Mutating a minibinder against a DUF982 protein

The site on this DUF982 domain-containing protein from Rhizobiaceae mixes aromatic and aliphatic side chains on helices with charged groups nearby. A binder has to cover the nonpolar surface while leaving those charges paired or in reach of water. The starting design is a 94-residue minibinder that meets the site mainly with its first two helices.

Target sequence: MRQTAHFRPVGLASMGLGHYAVINSVWDAARTLLHEWPVDDGEDYFEAVKSCLDAIIGDLPPDEVRASFIRAAHEAGISVIEAAD

Starting binder: MAYEFYVEFLEEIKASGKRRLAALIIYEFVNFLEQADEDNEALERFRDHLEKFFDKYSADNPSDFIRPVSENREEFEKLLDFAIDFLREYLKER

The two are predicted to dock like this:
């Protein structure tokens, strides 16, 4: 099992993903950005991927990954549901 | 060890086919290694090899060499395979 940090869940309403998804770990965010994302460029997209790497190596708090991930979702036109704190 | 997760991350990027992203991440990884373990001769050889690769593109900033690498699949695959192979050997020695 990968060593990764968790964060408060983020719900993605699928405008380009095909399904509703709940993301609550750095690695799940990374896989979603790499394999399920409707775009492959953008400033917020790159920052979200970079934040995942930084958190995997322990240099970034998981909550900052969550924030960056949400910005990338907004940039890509994905509806975000922040129901859980 | 955080380094084995770098290998997994690079493999995920390779599988995704996102070459511009991979080039940027490898560039950031070199900077990370320089900060984390400056006394390791293997890391110095890795840095030196990557610097020669980046010098080929006269890189003053990340975007100057990311574009040529992303547009040249053979060069990108060589760079990515080298980084993955190096990290696997580095992890065996740790």
């Amino acid at each position: 099992m990968r060593q990764t940090a968790h964060f408060r869940p983020v719900g993605l309403a699928s405008m380009g993903l095909g399904h509703y998804a709940v993301i609550n770990s750095v690695w799940d965010a990374a896989r979603t950005l790499l394999h399920e994302w409707p775009v492959d460029d953008g400033e917020d997209y790159f920052e979200a991927v970079k934040s995942c790497l930084d958190a995997i190596i322990g240099d970034l708090p998981p909550d900052e990954v969550r924030a960056s991930f949400i910005r990338a979702a907004h940039e890509a036109g994905i509806s975000v549901i922040e129901a859980a704190d | 060890m955080a380094y084995e997760f770098y290998v997994e991350f690079l493999e995920e990027i390779k599988a995704s086919g996102k070459r511009r992203l991979a080039a940027l991440i490898i560039y950031e990884f070199v900077n990370f290694l320089e900060q984390a373990d400056e006394d390791n001769e293997a890391l110095e050889r890795f840095r030196d090899h990557l610097e020669k690769f980046f010098d080929k593109y006269s890189a003053d900033n990340p975007s100057d060499f990311i574009r040529p690498v992303s547009e040249n699949r053979e060069e990108f695959e060589k760079l990515l395979d080298f980084a993955i192979d190096f990290l696997r050997e580095y992890l065996k020695e740790r």

All structures here are predicted, and effects on binding are computed from their interfaces, not measured. Each mutant is made from the best design so far, the incumbent, and compared with it. Residues belong to the binder unless marked as the target's.

E12->S + K18->S gives a large predicted loss. In the incumbent, E12 on helix 1 forms salt bridges with target R2 and R31 and a hydrogen bond to target H35, while loop residue K18 lies against target L34 and D40. Serine has neither their charge nor their reach, but the mutant cannot be placed reliably, so its contacts are unknown.

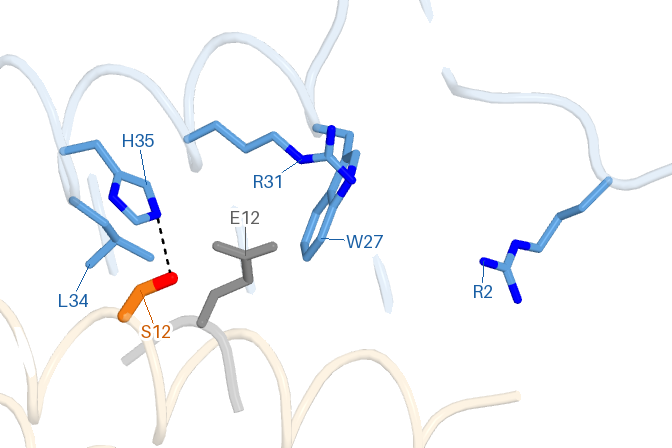
E12->S beside target R2, R31 and H35, with the old side chain gray, the new one orange and target residues blue. Each close-up shows one of several predicted models, with close polar atoms joined by dashes; only those that persist from model to model count as bonds in the text.

With F5->M + F9->N, predicted affinity decreases sharply. Both rings project from helix 1: F5 meets target R2 and I56, and F9 sits among target W27, A30, V49, L53 and I56. No dependable binding mode emerges. A polar amide in that greasy patch is a plausible cost, though the mutations are not separated.

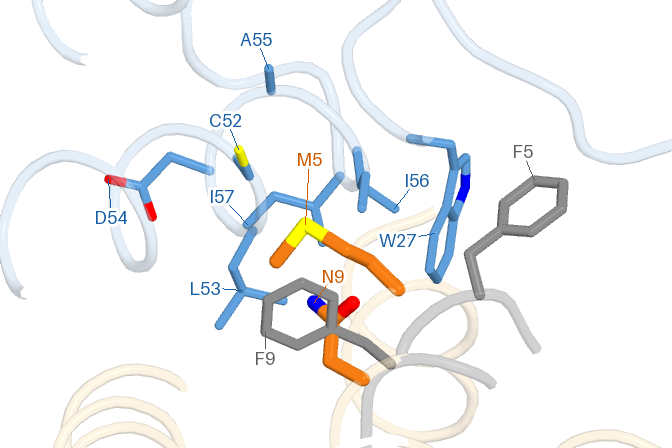
F5->M + F9->N laid onto the incumbent's pose, near target W27, L53 and I56.

E12->N + L21->Y is expected to be a weaker binder. It removes the charge at 12 and puts a larger, more polar group on helix 2, where leucine contacts target F46 and V49. The pose is too uncertain to show which matters.

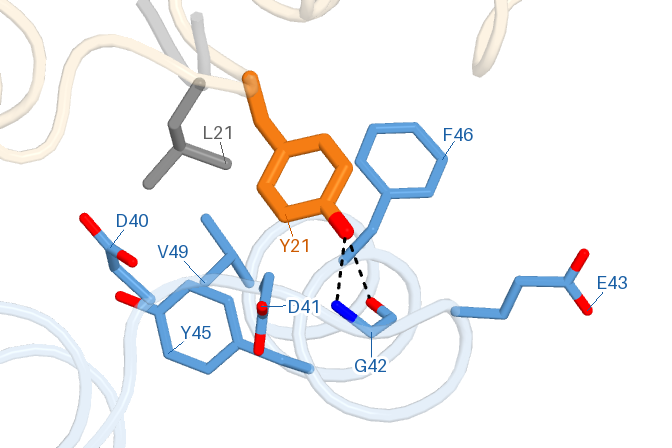
L21->Y with target D40, Y45, F46 and V49.

A2->R + F9->Y leaves predicted affinity about the same. Tyrosine keeps the ring's contacts, adds target L34 and hydrogen-bonds to the backbone of target V49. However, the new arginine only grazes target I57, where alanine rested, and Y6 loses that residue too. Gains and losses may cancel, and the incumbent stays.

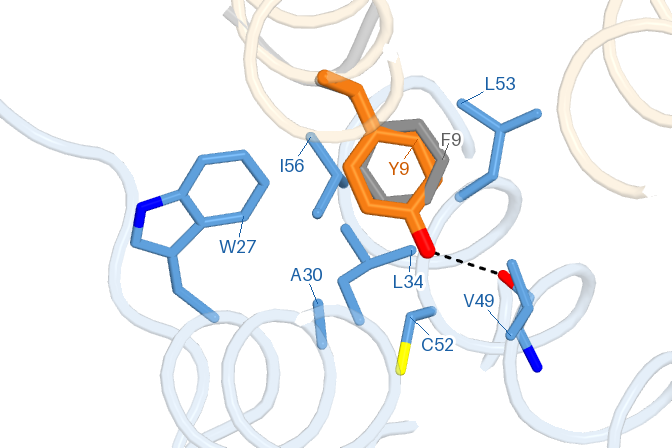
F9->Y among target W27, L34, V49 and L53.

E12->V + K18->S is predicted to destabilize the complex. Valine cannot form glutamate's salt bridges, and serine is much shorter than lysine, but without a trustworthy pose neither can be singled out.

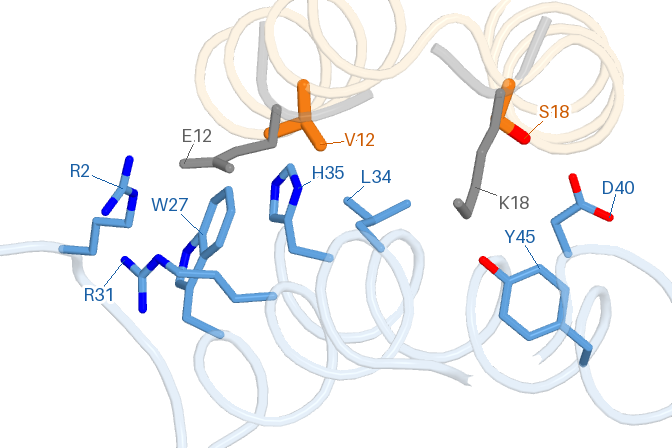
E12->V + K18->S laid onto the incumbent's pose, near target R31, L34, H35 and D40.

For E12->L + L24->I, the result is a predicted loss. Position 12 becomes nonpolar, and the helix 2 side chain against target F46 now branches closer to the backbone. The binder's placement is unresolved, so contacts offer no explanation.

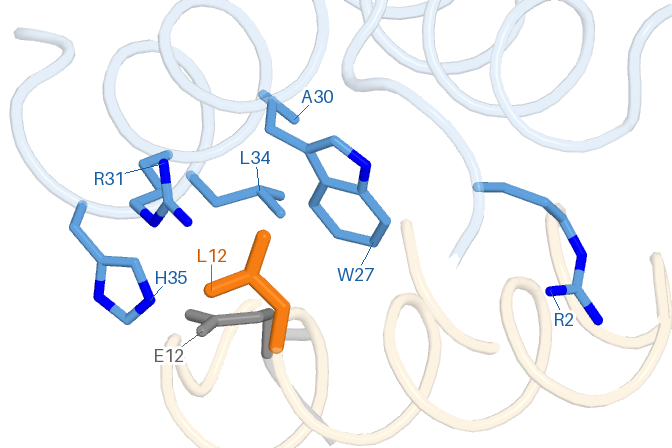
E12->L near target R2, R31, L34 and H35.

K18->N alone decreases predicted affinity. Lysine lay against target L34 and D40, whereas asparagine only brushes target D40 and Y45. The salt bridge from E8 to target R2 also disappears. The shorter side chain probably cannot span the gap from this loop.

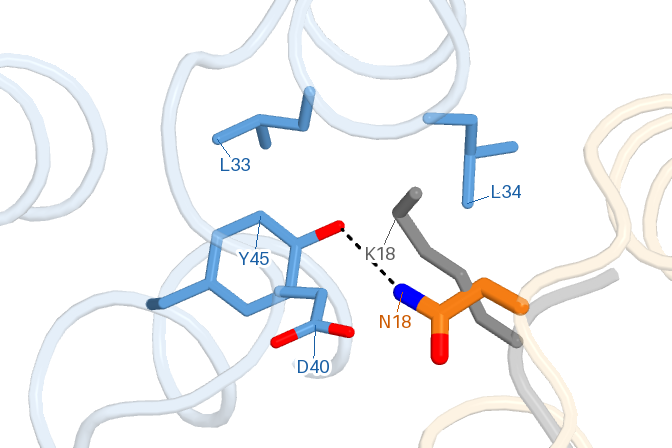
K18->N with target L34, D40 and Y45.

I25->L is expected to bind more weakly. This helix 2 residue trades its contact with target L53 for target V49 and K50. Since the two side chains are nonpolar isomers, shape is the likely cause.

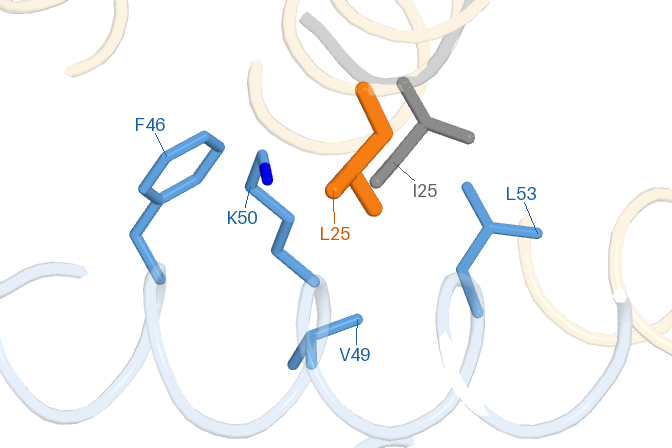
I25->L beside target V49, K50 and L53.

F9->W + A15->M brings a predicted loss. The indole may be too large for the space between target W27, V49 and L53, while methionine replaces an alanine that scarcely reached target H35. Crowding remains a guess, as the modelled complex is unreliable.

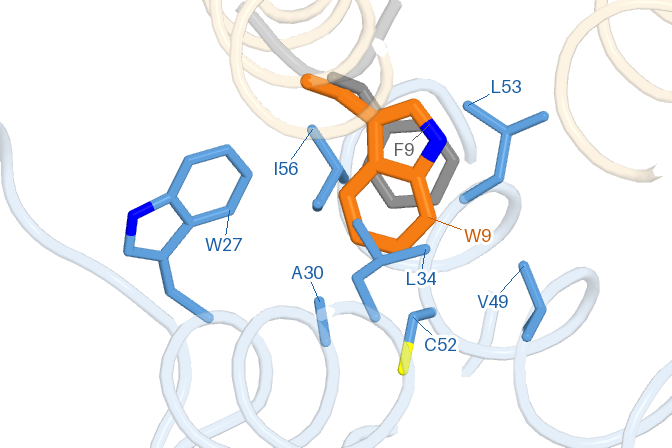
F9->W among target W27, V49, L53 and I56.

With L24->Y + E28->I, predicted affinity is essentially unchanged. Y24 keeps target F46 and adds target K50. I28 still touches that lysine but lacks glutamate's complementary charge, which might offset the added contact. Neither mutation is kept.

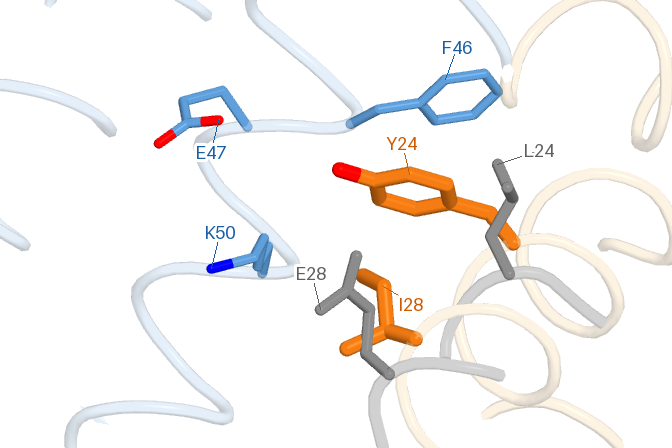
L24->Y + E28->I facing target F46, E47 and K50.

F9->I + F32->I is predicted to destabilize the complex. Two rings are removed, one from the patch around target W27 and L53 and one from beside target I57. Isoleucine may cover these surfaces less well, though no credible pose confirms it.

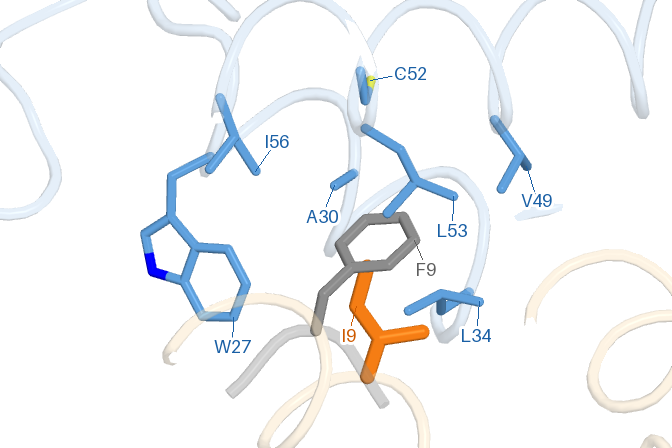
F9->I with target W27, L34, V49 and L53.

I13->V + L24->F yields a predicted gain and becomes the incumbent. Valine retains the contact with target L34, and F24 reaches target K50 as well as target F46. L21 picks up target Y45, although Y6 loses target I57 and E8 its salt bridge to target R2. The broader ring may help, but its effect is not isolated from valine's.

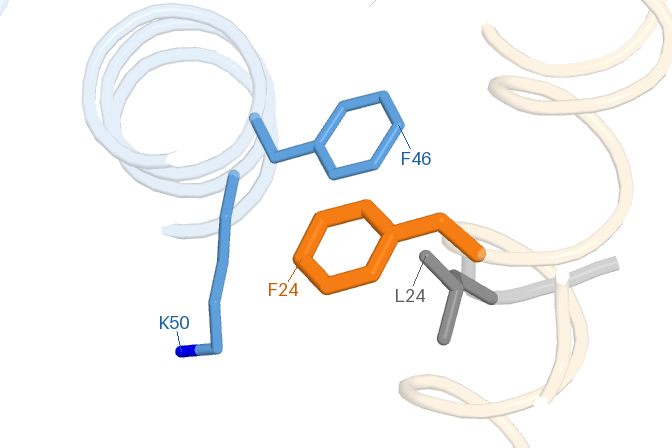
L24->F against target F46 and K50.

Predicted affinity decreases steeply with F9->I + F24->E. The ring at 9 is removed, and a carboxylate replaces the ring lying on target F46 and K50. Lost nonpolar coverage is a reasonable inference, but the mutant finds no well-defined position.

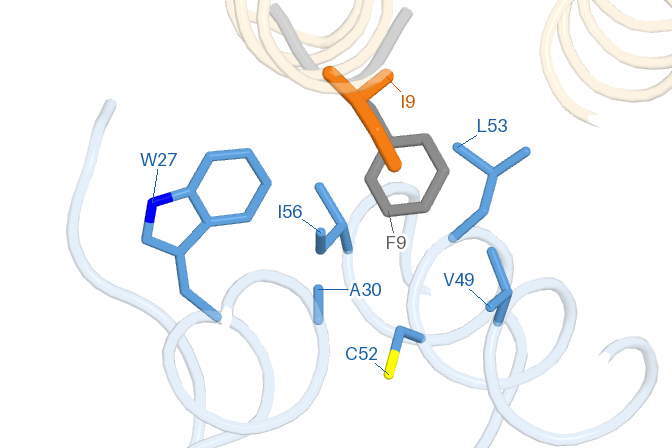
F9->I near target W27, V49, L53 and I56.

K18->F + F86->L is expected to be a much weaker binder. F18 keeps target D40 but loses target L34, and offers the aspartate no positive charge. L21 loses target Y45, while Y6 and E8 recover their earlier contacts. Position 86, on helix 5, has no consistent target contact either way, so any effect there is presumably indirect.

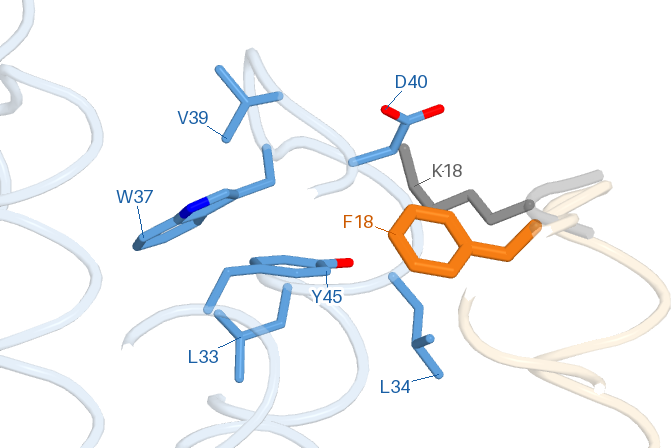
K18->F beside target L34, W37 and D40.

F32->Y increases predicted affinity and is carried forward. In the incumbent, F32 no longer touches the target consistently, whereas tyrosine rests on target I57. Regaining that contact from helix 2 plausibly explains the gain.

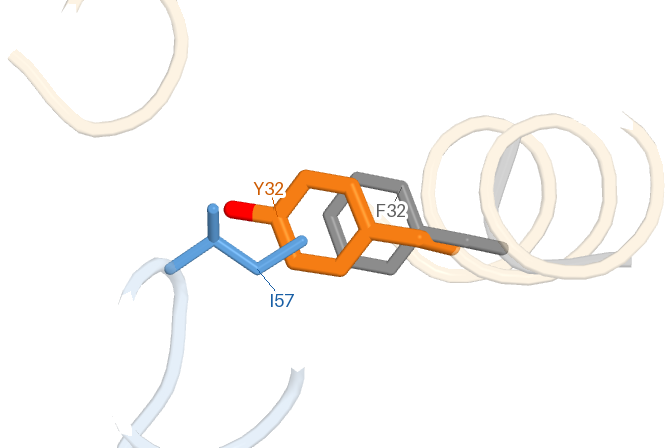
F32->Y with target I57.

E12->A + E28->N produces a large predicted loss. Alanine exchanges the bonds to target R31 and H35 for contact with target L34, and N28 hardly reaches target K50, which glutamate lay against. F5 and F9 gain contacts, but A2, S16 and I25 lose target I57, L34 and L53, respectively. Either mutation could be responsible.

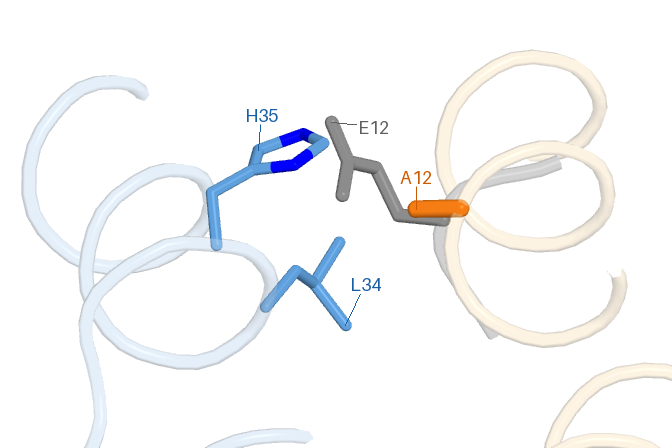
E12->A near target L34 and H35, with the old binder laid onto the new pose.

F5->I + E12->A is predicted to stabilize the complex and becomes the incumbent. I5 leaves target R2, keeps target I56 and adds target W27 and I57. A12 gives up glutamate's polar bonds to sit against target L34 and H35. E8 regains its salt bridge, F9 reaches target L34, and S16 swaps side-by-side contact for a hydrogen bond to that leucine's backbone, while I25 loses target L53 and Y32 loses target I57. Smaller side chains may let helix 1 settle more snugly. Since A12 is tolerated here, the preceding loss may reflect N28, or alanine's dependence on I5.

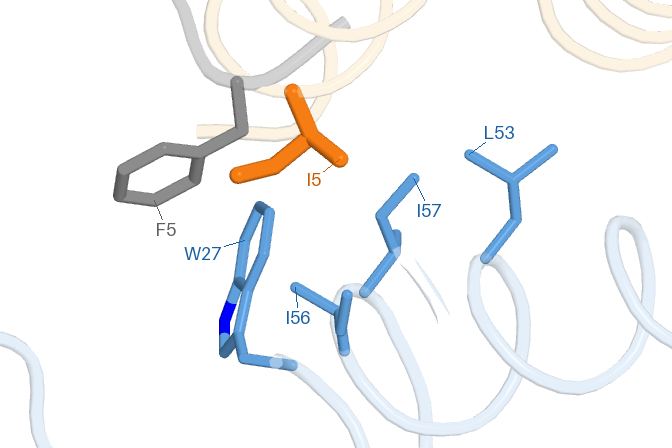
F5->I near target W27, I56 and I57, with the old binder laid onto the new pose.

Y6->W + K18->R decreases predicted affinity. W6 touches target L53 and I57, as tyrosine did. R18 hydrogen-bonds to the backbones of target L34, W37 and V39 but gives up lysine's packing against target W37 and D40. I5 and F9 both lose target W27, and E8 loses its salt bridge, so the extra hydrogen bonds apparently do not compensate.

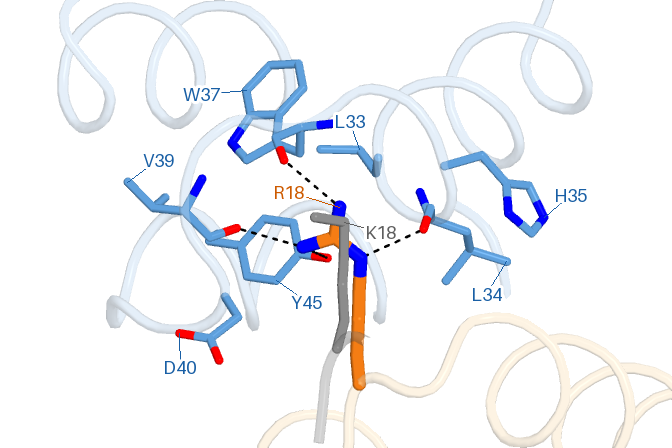
K18->R with target L34, W37, V39 and D40.

The best design overall carries F5->I + E12->A + I13->V + L24->F + F32->Y. Its interface is confidently modelled, and it is expected to be a much stronger binder than the starting design.

Final binder: MAYEIYVEFLEAVKASGKRRLAAFIIYEFVNYLEQADEDNEALERFRDHLEKFFDKYSADNPSDFIRPVSENREEFEKLLDFAIDFLREYLKER

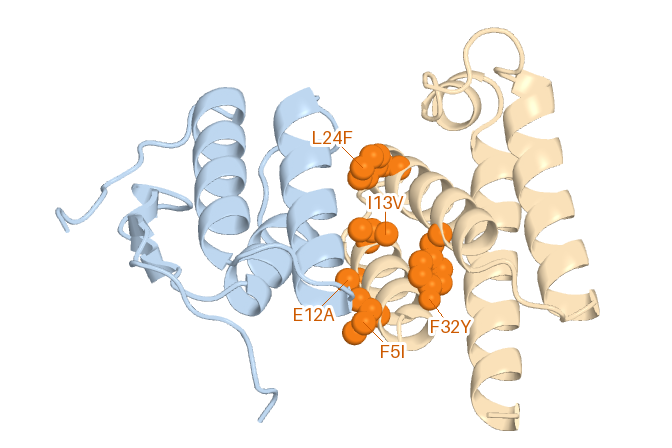
The final complex, with the target pale blue, the binder pale orange and side chains that differ from the start as orange spheres.

The predictions favor a nonpolar face on helix 1, with I5 and a phenylalanine-sized ring at 9 together covering target W27, L34, V49, L53, I56 and I57. Tyrosine appears tolerated at 9. Small residues at 12 and 13 suit target L34, although A12 gains only alongside I5, and V13 is tested only with F24. On helix 2, the favored residues are L21 and F24 over target F46, isoleucine at 25, glutamate at 28 paired with target K50, and tyrosine at 32, though its contact does not persist.

At the target's acidic loop, the models prefer lysine at 18. R20, never mutated here, forms salt bridges with target D40 and D41, and the backbone of binder residues 19 to 21 hydrogen-bonds to target D40. The predictions argue directly against asparagine at 18 and leucine at 25. On the less certain evidence of paired mutations, they also disfavor serine, phenylalanine or arginine at 18, asparagine, isoleucine or tryptophan at 9, an acid at 24 and asparagine at 28.